Side-chain changes in an antibody Fv modelled against an Imm1 family immunity protein

The target is an Imm1 family immunity protein from Archangium sp., or possibly one domain of it: MTVVKRLIEECWEGVRNLECVRENPDPLDVAQAIRRLDQRRHTLVALEADSEAHMLVGGGNGDYVISATLDGLTFLNLVTAPVHQRDVKVVVGGQDGLYAPHLIIAQDAALKAALTFTERGQLDPRFRWESR

The starting Fv has these heavy and light chains: VH: DVQLQESGPSLVKPSQTLSLTCSVTGDSITSGAWSWIRKFPGNRLEYMGFVSDRGTASYNPSLKSRISITRDTSKNQYYLDLNSVTTEDTATYYCANLNRGYWGQGTLVTVSA VL: DIVLTQSPATLSVTPGNSVSLSCRASQSVLKFLHWYQQKSHESPRLLIKYASKRMSGIPSRFSGSGSGTDFTLSINSVETEDFGMYFCQQGLVILATFGGGTKLEIK

In silico complex, binder last:
């Protein structure tokens, strides 16, 4: 039984960017949605609990930005030792952003953080989190 | 109660650097993230960027590399530097914590020769 | 990019009447749409978070609805202190964007 009750991602009717909702997603659904991220037609995966807690995974093609809240009041980004030497342009939710290198997360870390949140409703303690 | 107060010059000449200070009382700036937002004549709001609880910053790409947001935790202040200003940077500048809904009173900065 | 379009630009109303203000997003922002009020010479005041969650201390005559791309702020029985600017803001991504605002003025 998982804590996340809704998975939301972009879907497209022609040029219209719509939301598609999957109720009661399993861990495979979550992983597949994150793997679909390409910074073009798929730029955001939202994972919602019934509480105020949610996680947003944006980007794609190897560069991800992860934010989360457990209470709707404190918002955190997953952070890492930087690989990039300059700020990185990443598309999240259809919007270009220029992000500090320590905010740019590799796919395997994004998957691990998202699966921990999906299953347990927790910020994965193996990673560091920074307020935004 | 938490209060945010902007301070700095009200008039800046084109090509100069606009520098503003936000003084925060009632909360530590290390407790969350703190933003700069500006309102142009005509009431358009633009989110400029923020500094995190760890002191790192993220910026609106429309401001490219002209913007720097920094902080001094010993003074409980954070700062905006906007380089190479033009008359199009004339706006009311706000410091804010959007997650908590805290805003300063705003300070009008006019860029004029 | 996520563009928020507010309509109408100006709304004239007699106190006591009810109004609705529209915010439309260029793509889905899910429920992450927030409403602010800004009166002359004051800072913005957060009214509604997450499309419909009224903030503490905000009068019950304010309500919000919508999800995805179409959002509405409703004010039942407008009072004289309600006149001013209203902005929507998307909170979906780290870097927020704001609507162009609706001016609520006395008829």
């Amino acid at each position: 039984m998982t804590v996340v009750k809704r998975l939301i991602e972009e879907c497209w009717e022609g040029v219209r960017n719509l939301e598609c909702v999957r109720e009661n997603p399993d861990p495979l659904d979550v992983a597949q949605a994150i793997r679909r991220l390409d910074q073009r037609r798929h730029t955001l995966v939202a994972l919602e609990a019934d509480s105020e807690a949610h996680m947003l995974v944006g980007g794609g093609n190897g560069d991800y930005v992860i934010s989360a809240t457990l209470d709707g009041l404190t918002f955190l980004n997953l952070v890492t030792a930087p690989v990039h030497q300059r700020d990185v342009k990443v598309v999240v939710g259809g919007q270009d952003g220029l992000y500090a290198p320590h905010l740019i997360i590799a796919q395997d870390a994004a998957l691990k953080a998202a699966l921990t949140f999906t299953e347990r409703g927790q910020l994965d303690p193996r990673f560091r989190w920074e307020s935004r | 109660d938490v209060q945010l107060q902007e301070s700095g010059p009200s008039l800046v000449k084109p090509s100069q650097t606009l520098s503003l200070t936000c003084s925060v009382t009632g909360d530590s700036i290390t407790s969350g993230a703190w933003s700069w937002i500006r309102k142009f004549p005509g009431n358009r709001l633009e989110y400029m960027g923020f500094v995190s609880d760890r002191g790192t910053a993220s910026y609106n790409p429309s401001l490219k590399s002209r913007i720097s947001i920094t902080r001094d935790t010993s003074k409980n202040q954070y700062y905006l530097d906007l380089n190479s200003v033009t008359t199009e940077d004339t706006a009311t500048y706000y410091c804010a914590n959007l997650n908590r809904g805290y805003w300063g009173q705003g300070t009008l900065v006019t860029v004029s020769a | 990019d996520i563009v928020l379009t507010q309509s109408p630009a100006t709304l004239s109303v007699t106190p006591g009447n009810s109004v609705s203000l529209s915010c439309r997003a260029s793509q889905s922002v899910l429920k992450f749409l927030h409403w602010y009020q800004q009166k002359s010479h004051e800072s913005p005041r957060l009214l509604i978070k997450y499309a419909s969650k009224r903030m503490s201390g905000i009068p019950s005559r304010f309500s919000g609805s919508g999800s995805g791309t179409d959002f509405t702020l409703s004010i039942n029985s407008v009072e004289t202190e309600d006149f001013g600017m209203y902005f929507c803001q998307q909170g979906l991504v780290i870097l927020a964007t704001f609507g162009g605002g609706t001016k609520l003025e006395i008829k």

All structures and effects described here are computed predictions, and real binding may differ.

The first variant is L:Lys31Thr (H: and L: mark the antibody chains, each numbered sequentially, and target residues have no prefix). In CDR-L1, L:Lys31 only grazes Glu48. Predicted affinity is lower with threonine, which finds no lasting partner, and the distant salt bridge between H:Arg54 and Glu130 also disappears. A long, positive side chain probably suits the neighbourhood of Glu48 better.

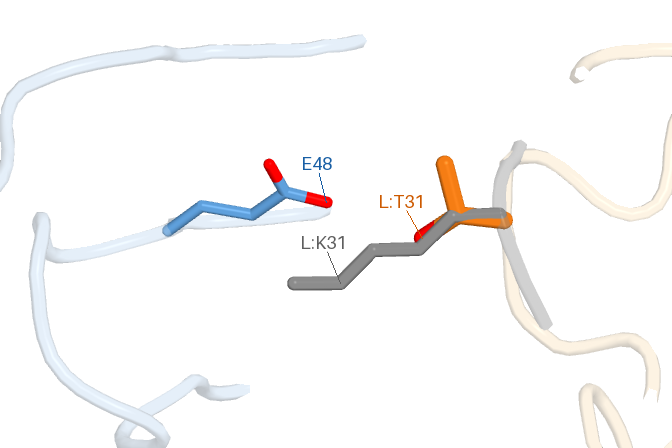
L:Lys31Thr beside Glu48, with the old side chain in gray, the new one in orange and the target in blue. Throughout, dashed lines are the polar contacts of just the one model drawn; the discussion ignores those that don't recur across predictions.

The next variant combines H:Asp53Asn and L:Leu92Ser. The CDR-H2 aspartate forms hydrogen bonds with Ser131, though it lies close to the like charge of Glu130, and the CDR-L3 leucine rests against Leu44. Together the changes are predicted to be damaging. Asparagine keeps only a backbone-to-backbone bond with Ser131, while serine leaves Leu44 and bonds through its backbone to Arg132. Either loss could outweigh the relief of charge repulsion.

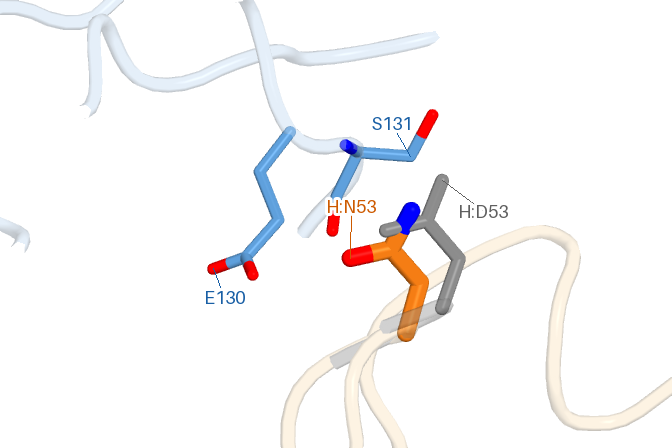
H:Asp53Asn with Glu130 and Ser131.

H:Asn99Lys alters a CDR-H3 residue that lies against Phe75 and bonds to the backbone of Arg132. This variant is predicted to bind much more weakly. The model cannot place it reliably, so there are no new contacts to interpret, but lysine may be unable to reproduce the short amide's bonding geometry.

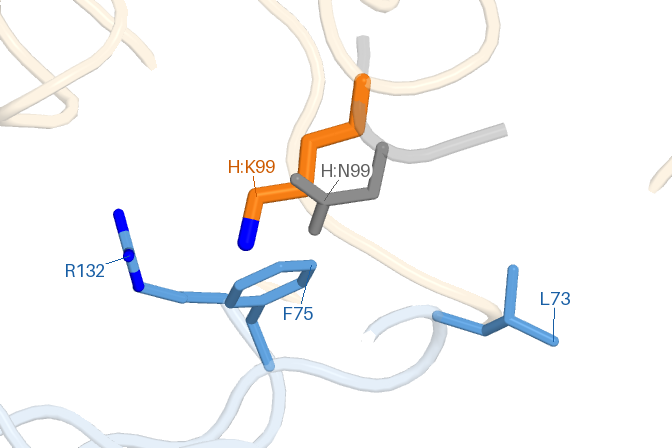
H:Asn99Lys with Leu73, Phe75 and Arg132.

H:Asp53Ala removes the carboxylate beside Glu130 and Ser131. The predicted effect is strongly negative, and the complex has no dependable arrangement. As with asparagine, removing the charge brings no evident benefit, which suggests that the aspartate's bonds to Ser131 are worth the repulsion.

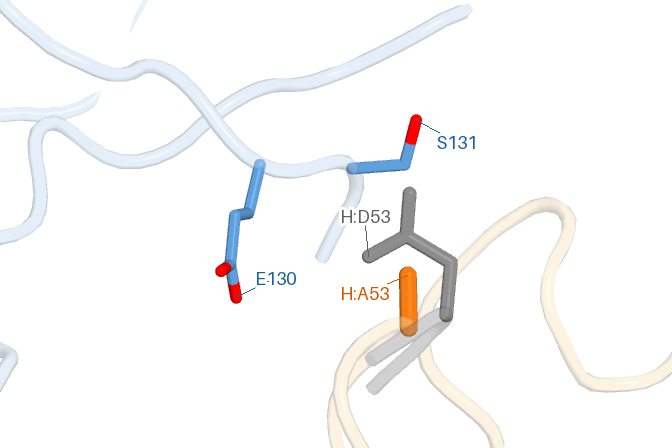
H:Asp53Ala with Glu130 and Ser131.

In CDR-L3, L:Val93Leu lengthens a side chain that touches only Val92. The change is expected to enhance affinity, and the variant replaces the starting design as the running best. Leucine also reaches Leu56, Val65 and Ser67, and its backbone bonds to Arg132. The extra carbon likely fills more of this largely nonpolar patch on the target's strands.

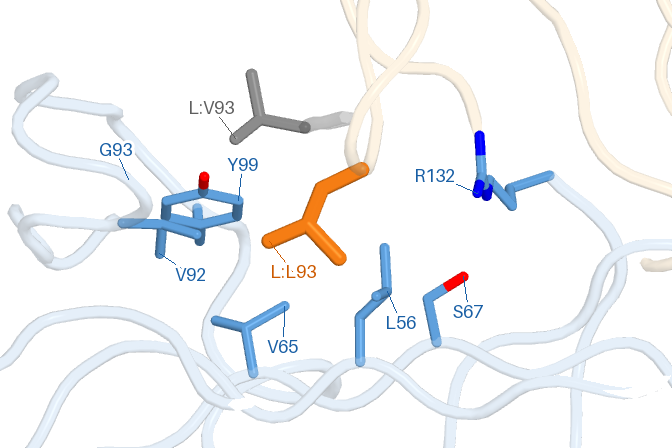
L:Val93Leu among Leu56, Val65, Ser67 and Val92.

The neighbouring L:Ile94, which sits against Tyr99, is changed in L:Ile94Tyr. Predicted affinity is higher, so tyrosine joins L:Leu93 in the running best. The ring keeps Tyr99 and extends to Leu103 in a helix, while the L:Leu93 backbone gains a bond to Asn77. Broader hydrophobic contact is a plausible cause.

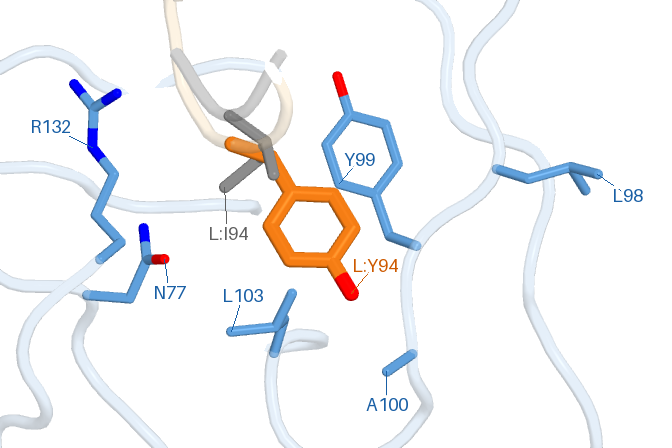
L:Ile94Tyr near Asn77, Tyr99 and Leu103.

H:Asn99Asp is then paired with L:Leu93Phe. The asparagine contacts Phe75 and the Arg132 backbone, and the leucine covers Leu56, Val65, Ser67 and Val92. The pair is expected to reduce affinity sharply. Aspartate keeps Phe75 but loses the hydrogen bond, perhaps because it lacks the amide donor. Phenylalanine adds Leu44 and Ile66 yet may crowd the patch, and L:Leu92 loses its backbone bond to Arg132. The two effects cannot be separated.

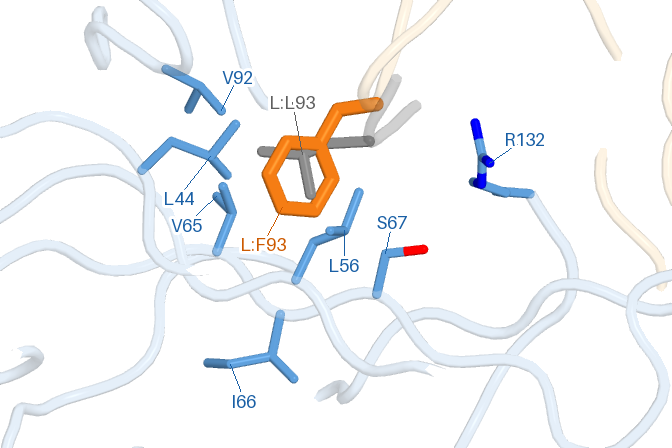
L:Leu93Phe with Leu44, Leu56, Val65, Ile66 and Val92.

Another variant introduces H:Ser58Tyr together with the reversion L:Tyr94Ile. The CDR-H2 serine has no persistent target contact, whereas L:Tyr94 touches Tyr99 and Leu103. The combination is predicted to be advantageous and becomes the running best. H:Tyr58 lies against His102 and Glu130 and forms hydrogen bonds with both, and the restored isoleucine now touches Leu103 as well as Tyr99. This variant differs from the earlier L:Val93Leu design only by H:Tyr58, so the gain over that design belongs to this tyrosine, probably because it spans a gap that serine cannot.

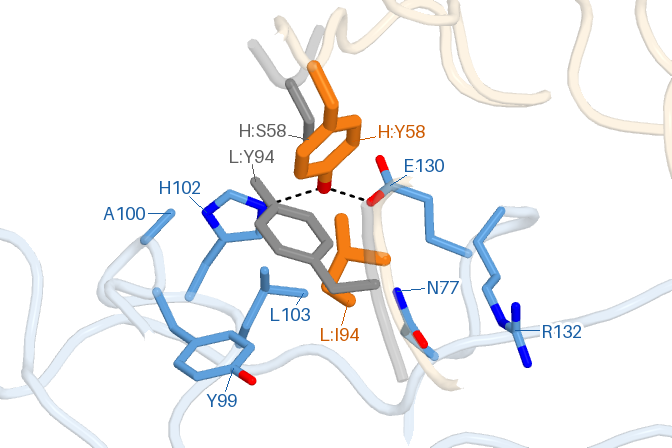
H:Ser58Tyr and L:Tyr94Ile with Tyr99, His102, Leu103 and Glu130.

L:Phe32Leu replaces a CDR-L1 ring in contact with His54 and Leu56. The variant is predicted to bind more weakly. Leucine retains only His54, and nearby L:Ser28 and L:Leu30 lose Gly93 and Glu19, respectively, although L:Tyr50 gains Gly72 and Phe75. The ring seems necessary to cover both of its partners.

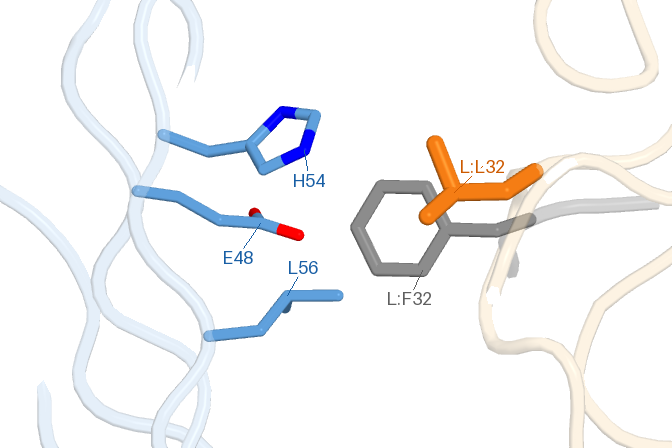
L:Phe32Leu with Glu48, His54 and Leu56.

L:Leu92Phe enlarges a residue that now meets Leu44 and Leu56 and bonds through its backbone to Arg132. Predicted affinity is far lower. Phenylalanine keeps all of these and adds Val92, so its own contacts do not explain the result. Its bulk may shift the Fv, since L:Asp1 and L:Ser26 lose their bonds to Gln95 and H:Arg100 leaves Leu73.

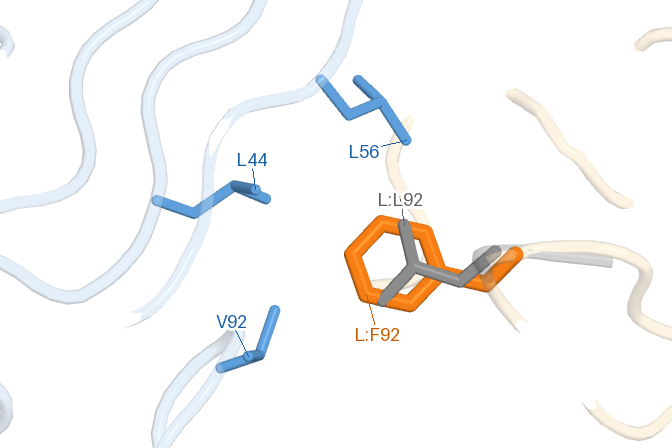
L:Leu92Phe with Leu44, Leu56 and Val92.

H:Arg54Tyr is next combined with L:Phe32Leu. The CDR-H2 arginine lies along Glu130 and bonds to the Trp129 backbone, and the phenylalanine covers His54 and Leu56. The predicted effect is negative. Tyrosine preserves the arginine's contacts and also leans on Arg128 and Trp129, but leucine again misses Leu56, and H:Arg100 loses Leu73 and Thr74. Because L:Phe32Leu is unfavourable alone, the tyrosine's contribution is unclear.

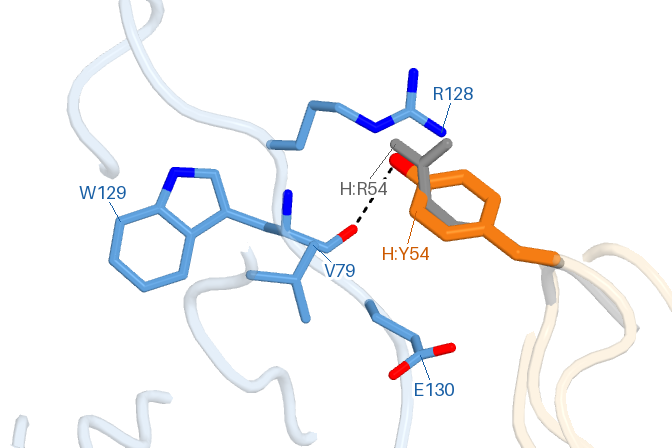
H:Arg54Tyr with Arg128, Trp129 and Glu130.

A further variant joins H:Arg54Tyr to H:Asn99Ser, replacing the arginine at Trp129 and Glu130 and the asparagine at Phe75 and Arg132. These changes are predicted to be severely damaging. Tyrosine touches Arg128 and Glu130 without bonding to Trp129. Serine stays against Phe75 but bonds to the backbone of Leu73 instead of Arg132. Losing that link, as with aspartate, may contribute, though neither change is isolated.

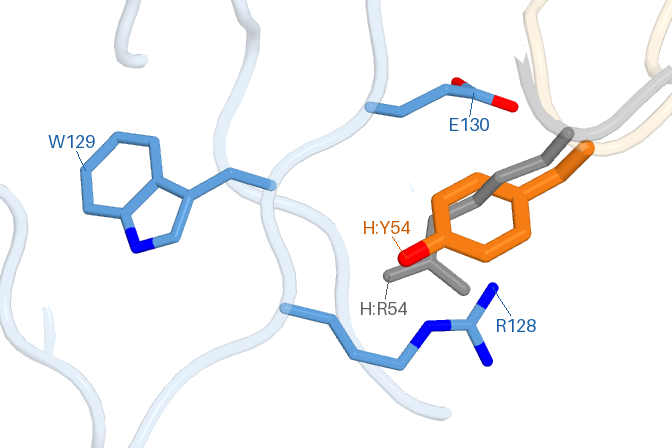
H:Arg54Tyr, from the variant with H:Asn99Ser, beside Arg128, Trp129 and Glu130.

Combining H:Asn99Ser with L:Leu92Phe alters the asparagine at Phe75 and Arg132 and the leucine at Leu44 and Leu56. Much weaker binding is predicted. Serine turns wholly to Leu73, phenylalanine again adds Val92, and the heavy chain loses bonds to Trp129 and Ser131. L:Leu92Phe alone could account for a large drop, so the serine's share remains uncertain.

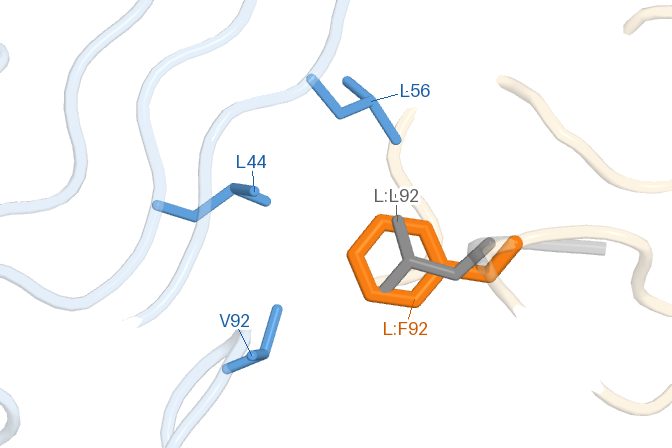
L:Leu92Phe, from the variant with H:Asn99Ser, beside Leu44, Leu56 and Val92.

H:Tyr58Gly removes the side chain that engages His102 and Glu130. This is expected to reduce affinity greatly. Glycine makes no sustained contact, H:Ser52 loses its bond to Glu130, and H:Gly32 and H:Ala33 part from Ser131. The tyrosine thus appears to help seat the surrounding heavy-chain loops.

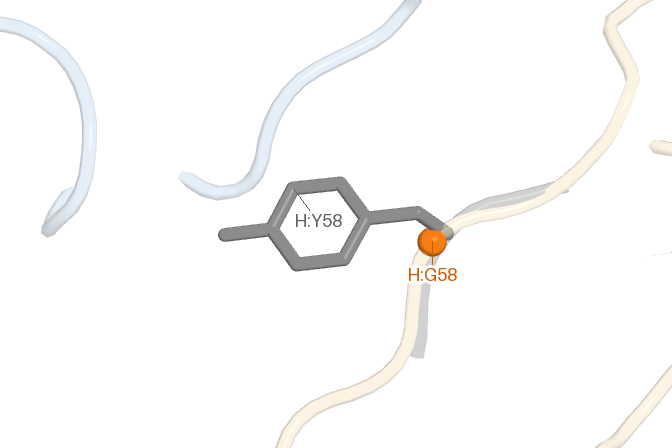
H:Tyr58Gly, with the previous binder overlaid on the new pose and no target residue near enough to draw.

The best design overall carries H:Ser58Tyr and L:Val93Leu, with the original isoleucine at L:94. It has a confidently modelled interface and is predicted to bind much more tightly than the starting Fv.

Its sequences are: VH: DVQLQESGPSLVKPSQTLSLTCSVTGDSITSGAWSWIRKFPGNRLEYMGFVSDRGTAYYNPSLKSRISITRDTSKNQYYLDLNSVTTEDTATYYCANLNRGYWGQGTLVTVSA VL: DIVLTQSPATLSVTPGNSVSLSCRASQSVLKFLHWYQQKSHESPRLLIKYASKRMSGIPSRFSGSGSGTDFTLSINSVETEDFGMYFCQQGLLILATFGGGTKLEIK

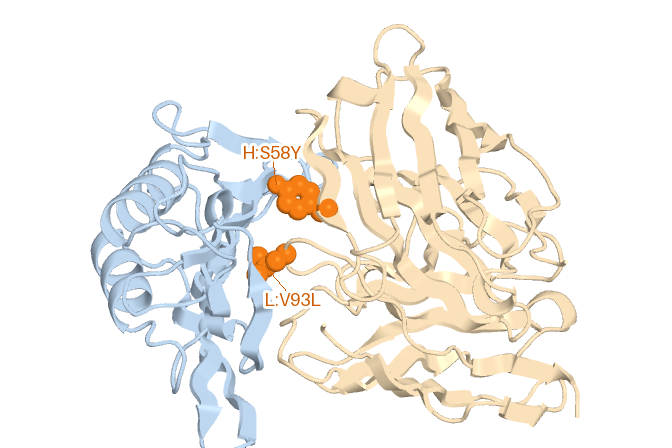
The whole final complex, with the target in pale blue, the Fv in pale orange and the side chains that differ from the start as orange spheres.

The predictions favour a binder that holds the target's Glu130 to Arg132 segment with hydrogen bonds and covers its nonpolar strand residues with closely fitting side chains. The polar side calls for tyrosine at H:58 to bridge His102 and Glu130, aspartate at H:53 for Ser131, and asparagine at H:99 for Phe75 and the Arg132 backbone. On the nonpolar side, the preferred residues are leucine at L:92 against Leu44 and Leu56, leucine at L:93 against Val65 and Val92, and phenylalanine at L:32 over His54 and Leu56. Either isoleucine or tyrosine at L:94 can cover Tyr99 and Leu103, and lysine at L:31 suits Glu48, with which it forms a salt bridge in the final model.

The same predictions argue against phenylalanine at L:92, lysine at H:99, and shortening H:53, H:58, L:31 or L:32. Aspartate or serine at H:99, phenylalanine at L:93 and tyrosine at H:54 also appear only in variants predicted to bind more weakly, but always alongside another change, so the case against each is less certain.